Engineer: The target is a glutaredoxin domain-containing protein from Armatimonadota, and the binder is a nanobody. Both chains are numbered sequentially.
Target sequence: MKILVYSTDWCSDCVRSKRLLKREGLVFQEIDIEEVPHSEDEMKVLNGGSRKIPTILIESESGRDILIEPSDPDLKSALNRHRTNG
Starting nanobody sequence: EVQLVESGGGLVQPGGSLRLSCAASGRSFSSNSMGWYRQAPGKGRELVAGISGVEGRTGYADSVKGRFTISRDNAKNTLYLQMNSLRPEDTAVYYCAFLSIYFGGGPFIPEIYWGQGTLVTVSS

Structure prediction before any mutation:
Amino acid sequence: MKILVYSTDWCSDCVRSKRLLKREGLVFQEIDIEEVPHSEDEMKVLNGGSRKIPTILIESESGRDILIEPSDPDLKSALNRHRTNG
Amino acid sequence: EVQLVESGGGLVQPGGSLRLSCAASGRSFSSNSMGWYRQAPGKGRELVAGISGVEGRTGYADSVKGRFTISRDNAKNTLYLQMNSLRPEDTAVYYCAFLSIYFGGGPFIPEIYWGQGTLVTVSS
Repeated sequence: MKILVYSTDWCSDCVRSKRLLKREGLVFQEIDIEEVPHSEDEMKVLNGGSRKIPTILIESESGRDILIEPSDPDLKSALNRHRTNG
Repeated sequence: EVQLVESGGGLVQPGGSLRLSCAASGRSFSSNSMGWYRQAPGKGRELVAGISGVEGRTGYADSVKGRFTISRDNAKNTLYLQMNSLRPEDTAVYYCAFLSIYFGGGPFIPEIYWGQGTLVTVSS
């Protein structure tokens, strides 16, 4: 299971979601949309047009989930799907 | 690599309609997020509409909601933008965008690909 998080430093929802990932013992890649060139456009296209952070991509052999500003329960549910299916 | 070719632009009167197409080659669309951007003279490029991955979730800029519809045909590898009730402020070069995210043994490598653009002019 691989995880990508689009975020910024000032985003409290991003901090909350990253904290959950860390509590679950998961390693994740971060992209700061204010520092990394073109990454805001990447995130908007990934979201289907929304500039909402955090945007979290979860990918495993069982597939890909894209989460837009997820609640902690929704994020945990998605993580469990990727653990259970592969 | 991915190559994107936009078509369907042209001159149209206010209130008119156009349908833009973006044909892709090099990769299948089926699981990739895509979008339409536009750039008016002297302005920055802005997202107009997007369609996400396999879920097909769509989103629109406030300025085009209710007038524009994004869709795609995965069998034809083609993205569409139906533009209705066109206004002079919709005048711009419209660009197709394709997001590729490599998933392999290493880190994610997101790459956004742009088409050449198609000009839409809305004028009396």
Structures and outcomes alike are computed: each call on binding is a prediction resting on a modelled interface score, not a measurement.

Engineer: Take the starting design as the baseline. What happens with S52N in CDR2 together with L99A in CDR3?

Analyst: This candidate ranks far lower, so the baseline stays. In the baseline, the binder's L99 lies against target residues E42, V45 and L46, while S52 only grazes V45 through G48. The model finds no reliable placement for the variant. Alanine is smaller than leucine, so lost hydrophobic contact probably contributes, but the pair can't be separated.

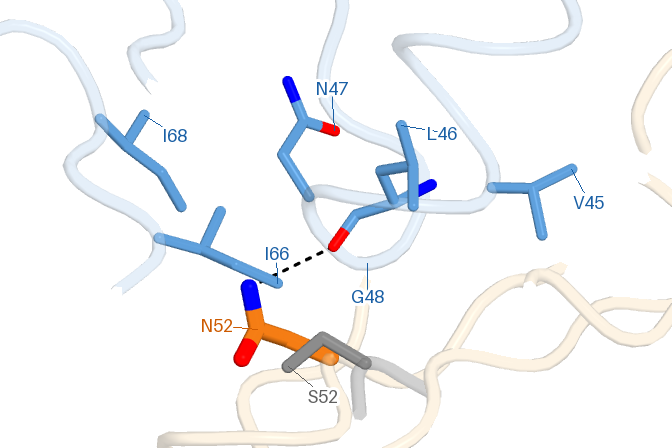
Close-up of S52N, with the old side chain in gray, the new one in orange and target residues V45, L46, N47, G48, I66 and I68 in blue. Dashes in these pictures mark polar contacts in a single prediction; a bond that most other predictions lack is treated as absent in the text.

Engineer: Next is a single CDR3 replacement, P107D. How does it fare?

Analyst: Predicted binding is greatly improved, and D107 joins the baseline. P107 had only light contact with the target's K2 and Q29; D107 now rests firmly against Q29. The backbone hydrogen bond from the binder's G106 to K2 disappears, yet the gain outweighs it. A polar side chain probably suits Q29 better than proline does.

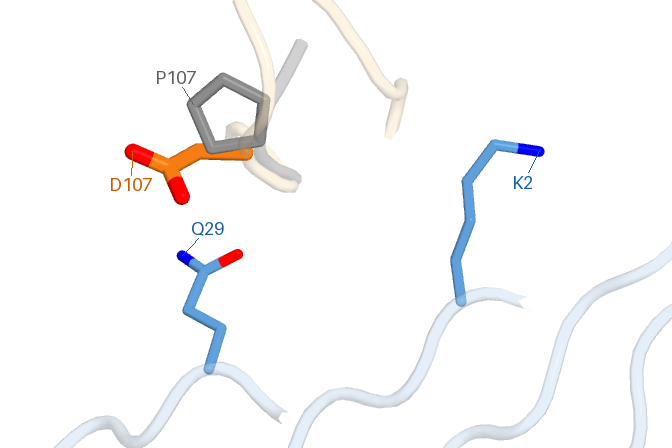
Close-up of P107D beside target residues K2 and Q29.

Engineer: Now two CDR2 replacements on that baseline: S52I and G59S.

Analyst: Predicted binding is essentially unchanged, so neither is carried forward. I52 gains contact with the target's N47 and G48. G59 loses its backbone-to-backbone hydrogen bond with G48, but the S59 side chain makes one to G48's backbone instead. The binder's R57 also leaves I68. These gains and losses may roughly cancel.

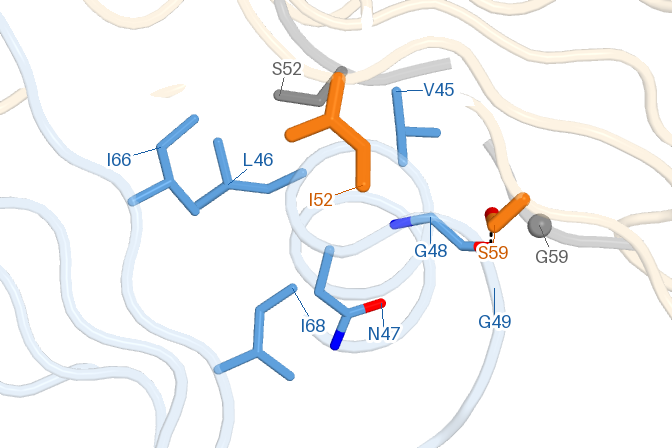
Close-up of S52I and G59S near target residues V45, L46, N47, G48, G49, I66 and I68.

Engineer: What about E55V in CDR2 with I112N late in CDR3?

Analyst: It ranks far lower, and the baseline holds. I112 sits against the target's D41 and E42, whereas E55 merely brushes I66. No trustworthy placement emerges for the variant, so its contacts can't be read. Swapping a hydrophobic side chain for a polar one at 112 is a plausible cause, though E55V may share in it.

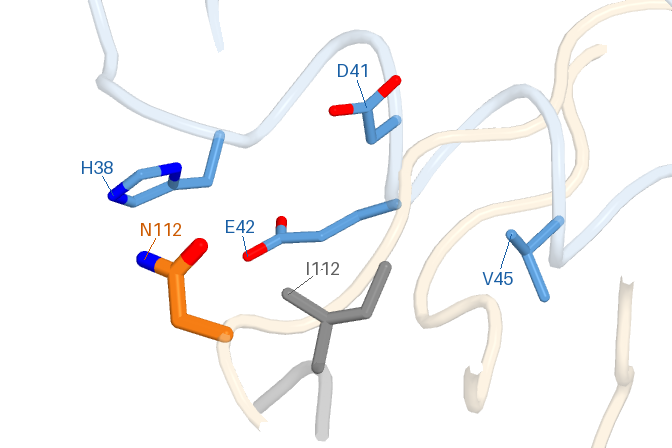
Close-up of I112N, laid onto the earlier design's pose, with target residues H38, D41, E42 and V45.

Engineer: The next candidate changes two CDR3 residues, L99Y and F103M.

Analyst: The predicted effect is strongly negative; both are dropped. L99 covers E42, V45 and L46 on the target, and F103 lies on K2. Again the model can't place the variant dependably. Methionine gives up the aromatic ring beside K2's positive charge, which may matter, but L99Y changes at the same time.

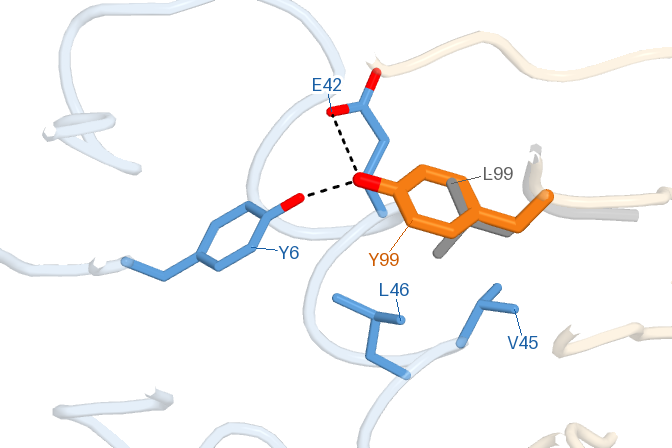
Close-up of L99Y near target residues Y6, E42, V45 and L46.

Engineer: S52D in CDR2 comes with D107Q in CDR3. Where does that land?

Analyst: It ranks higher, and both replacements enter the baseline. D52 settles against the target's N47, where S52 had only slight contacts. Q107 touches Q29 more lightly than D107 did. The binder's R57 gains a hydrogen bond to I66's backbone. Polar D52 beside polar N47 is a reasonable explanation, but the two changes are untested apart.

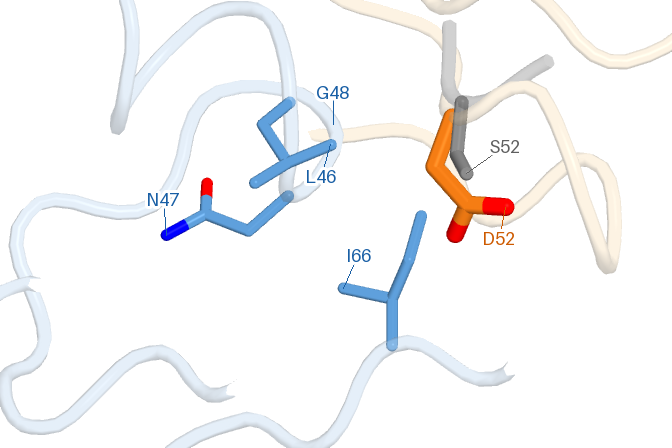
Close-up of S52D near target residues L46, N47, G48 and I66.

Engineer: Then G35Y in CDR1, along with L99F in CDR3.

Analyst: Affinity is expected to be much reduced, and the baseline is kept. G35 has slight contact with the target's V45, close to where L99 meets E42, V45 and L46. The variant has no dependable placement. Both new side chains are larger, so crowding is a fair guess, without saying which one causes it.

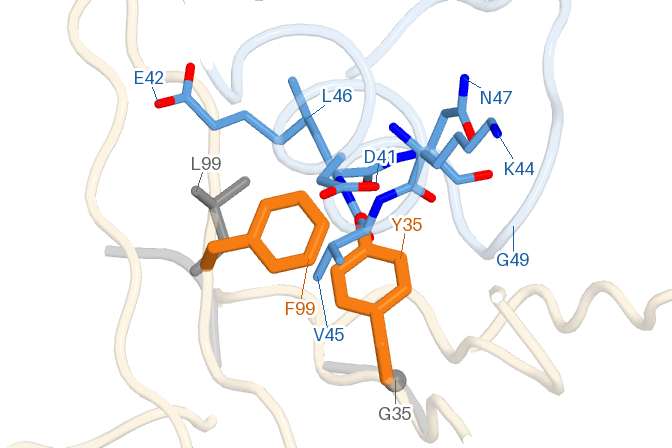
Close-up of L99F and G35Y, laid onto the earlier design's pose, with target residues D41, E42, K44, V45, L46, N47 and G49.

Engineer: Here is a lone CDR2 replacement, I51S.

Analyst: This one ranks lower, and I51 remains. I51 lightly touches the target's V45 and G48; S51 keeps no lasting contact, and neighbouring D52 comes away from N47. Since nothing else changes, the drop belongs to this replacement. Serine is smaller and more polar, so it probably fills this spot less well.

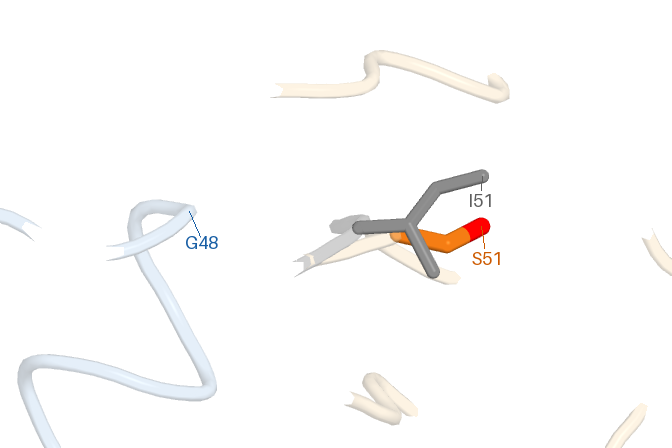
Close-up of I51S near target residue G48.

Engineer: S33T in CDR1 is paired with L99Y in CDR3.

Analyst: Predicted binding is sharply reduced, and nothing carries over. The S33 side chain hydrogen-bonds to the backbone of the target's V45 and L46, next to L99's hydrophobic contacts. The model offers no convincing placement for the pair. Threonine and tyrosine are each bulkier than what they replace, which may be the trouble.

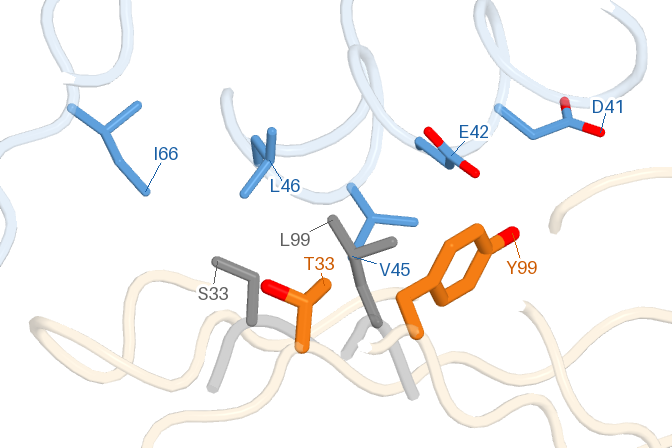
Close-up of L99Y and S33T near target residues D41, E42, V45, L46 and I66.

Engineer: Two CDR1 replacements follow, S33L and M34L.

Analyst: The candidate ranks far lower and is set aside. L33 touches the target's L46 but loses S33's hydrogen bonds to V45 and L46. L34 grazes V45 just as M34 did. Elsewhere, D52 leaves N47, V54 leaves R64, and Y37 trades its hydrogen bond to D41's side chain for one to its backbone. Leucine's size at 33 may drive the shift.

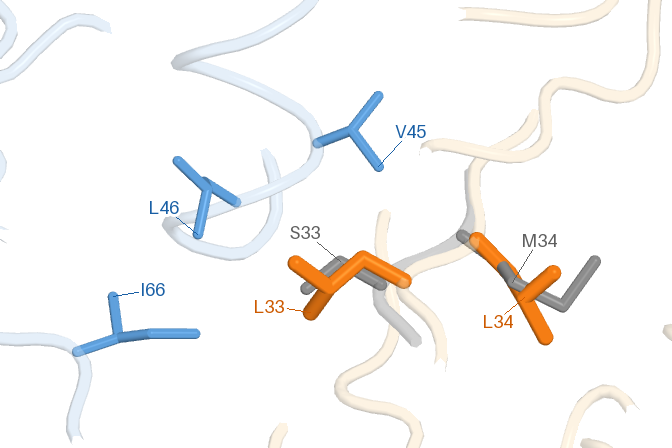
Close-up of S33L and M34L near target residues V45, L46 and I66.

Engineer: What does S33G in CDR1 do in combination with F103W in CDR3?

Analyst: It ranks higher and becomes the baseline. G33 gives up both hydrogen bonds and only skims V45 and L46. W103 stays against the target's K2, and the binder's S31 gains a backbone hydrogen bond to R64. A small residue at 33 and a large aromatic one by K2 may both suit, but the contacts don't fully explain the gain.

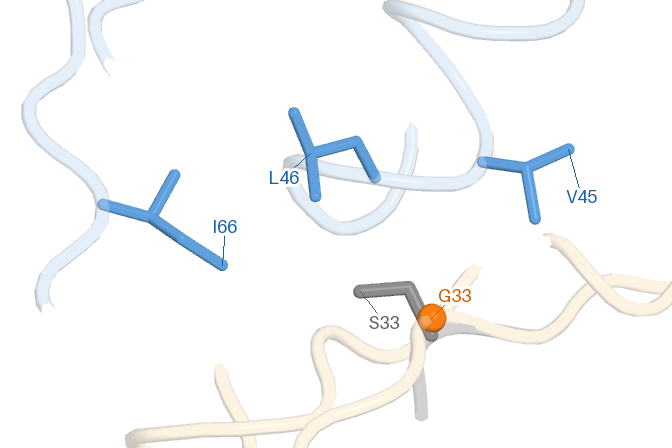
Close-up of S33G near target residues V45, L46 and I66.

Engineer: On that baseline, try G53S in CDR2 with L99F in CDR3.

Analyst: The predicted effect is strongly negative, so the baseline stands. F99 still covers the target's E42, V45 and L46, so its own contacts don't explain the fall. Nearby, though, Y37 loses its hydrogen bond to D41 and I101 leaves L46. S53 merely grazes I66. The larger ring at 99 may disturb its neighbours.

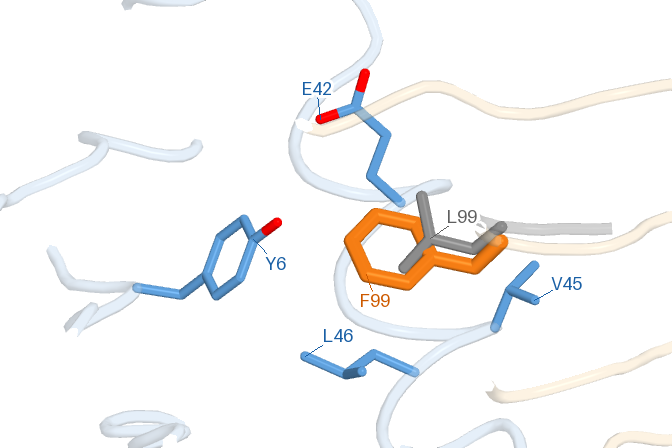
Close-up of L99F near target residues Y6, E42, V45 and L46.

Engineer: A97I and I112N, both in CDR3, come next.

Analyst: Affinity is expected to be greatly reduced, and the baseline is retained. I97 gains contact with the target's V45, but N112 only brushes E42, where I112 had rested on D41. Y37 also leaves V45, and P110 leaves I31. Polar N112 is probably a poor stand-in for isoleucine, though A97I could be involved.

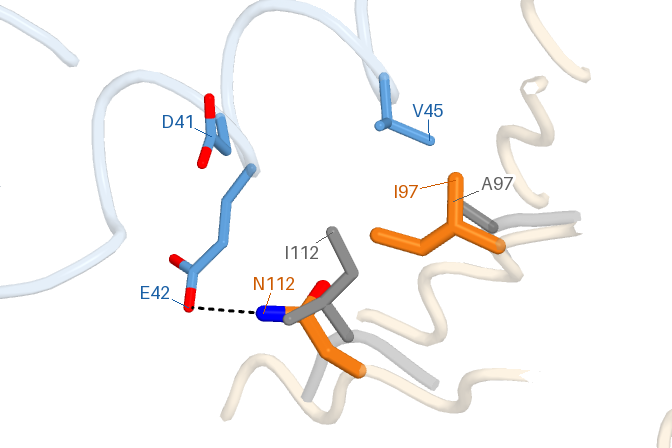
Close-up of I112N and A97I near target residues D41, E42 and V45.

Engineer: Back in CDR2, consider T58N with G59P.

Analyst: It ranks far lower; neither is adopted. P59 still touches the target's G48 but loses the backbone hydrogen bond, and N58 has no lasting contact. Y37 and D52 let go of D41 and N47. A new salt bridge from the binder's R45 to D41 doesn't make up for this. Unlike serine, proline has no polar side chain to replace the lost bond.

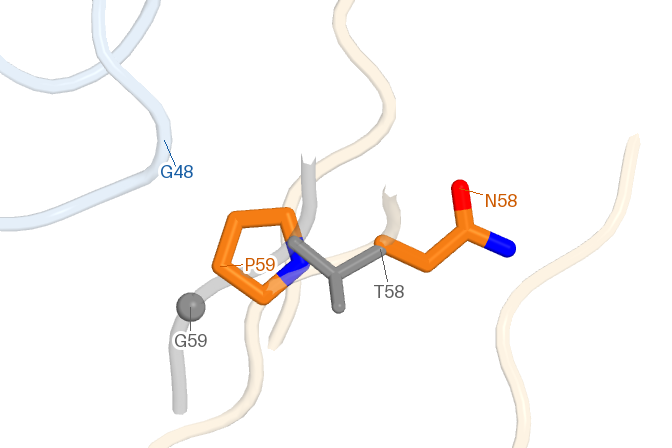
Close-up of G59P and T58N near target residue G48.

Engineer: And I51M with G59R, also in CDR2?

Analyst: Predicted binding is reduced, so the baseline continues. R59 spreads over the target's G48, G49 and S50, and the binder's W114 reaches D41. Against that, the backbone bond with G48 is gone and R57 leaves I68. M51 touches what I51 did. Arginine's bulk may cost more than its extra contacts return.

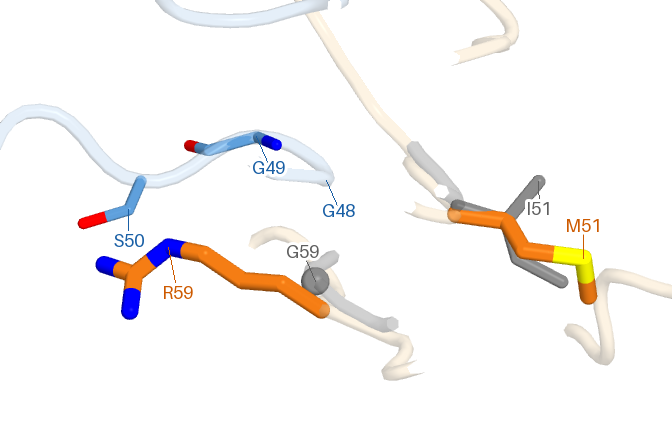
Close-up of G59R and I51M near target residues G48, G49 and S50.

Engineer: What of I51V in CDR2 with P110Y in CDR3?

Analyst: The candidate ranks far lower, and the baseline is unchanged. V51 and Y110 keep their predecessors' contacts, Y110 still meeting the target's I31 and E42. The one listed loss is I101 leaving L46, which hardly explains so large a fall.

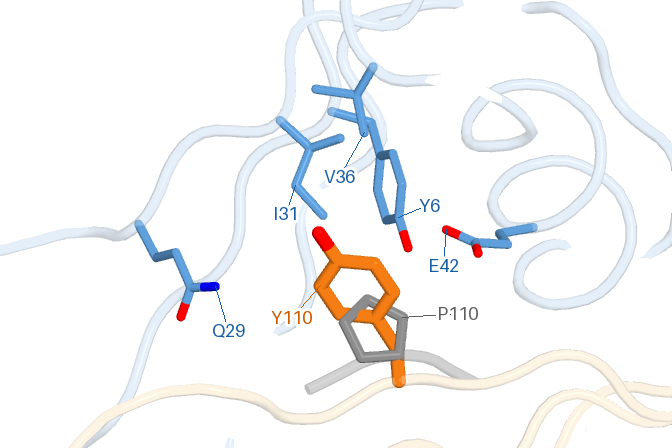
Close-up of P110Y near target residues Y6, Q29, I31, V36 and E42.

Engineer: Which design is best overall, then?

Analyst: The one carrying S33G, S52D, F103W and P107Q, which ranks far higher than the start. Whether it truly binds is unknown.
Final nanobody sequence: EVQLVESGGGLVQPGGSLRLSCAASGRSFSSNGMGWYRQAPGKGRELVAGIDGVEGRTGYADSVKGRFTISRDNAKNTLYLQMNSLRPEDTAVYYCAFLSIYWGGGQFIPEIYWGQGTLVTVSS

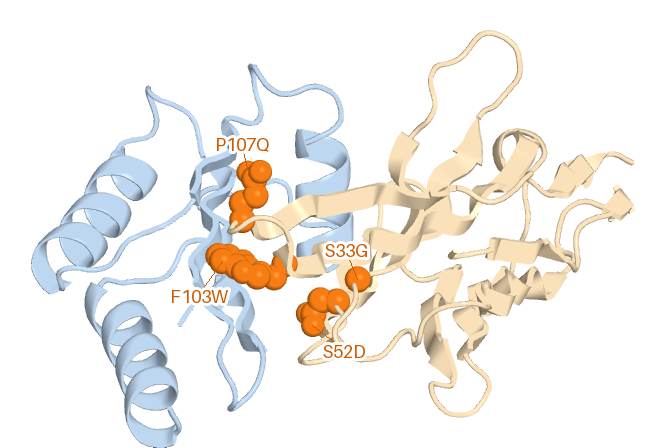
The whole final complex, with the target in pale blue, the binder in pale orange and the side chains that differ from the start as orange spheres.

Engineer: What does this target want from a binder?

Analyst: The predictions favor a hydrophobic core in CDR3. Keep L99 against E42, V45 and L46: alanine, tyrosine and phenylalanine all rank far lower there, though always alongside another change. Keep I112 by D41, since asparagine falls far both times, again in pairs. F108, never varied, spans K2, I3, L4, L57 and E59.

Around that core, position 103 seems to want an aromatic side chain against K2, and position 107 a polar one near Q29; P107D is the clearest gain, because it was tested alone. Position 33 appears to favor something small, with threonine and leucine both in poorly ranked pairs.

In CDR2, keep I51, as serine alone lowers the ranking. D52 beside N47 looks favorable, but less certainly. G59 shares a backbone hydrogen bond with G48; serine is tolerated there, while proline and arginine appear in candidates that rank lower. Leave P110 alone too, with the caution that P110Y was tested only with I51V.

Above all, avoid judging a replacement by its own contacts: F99 and Y110 keep theirs, and both candidates still rank far lower.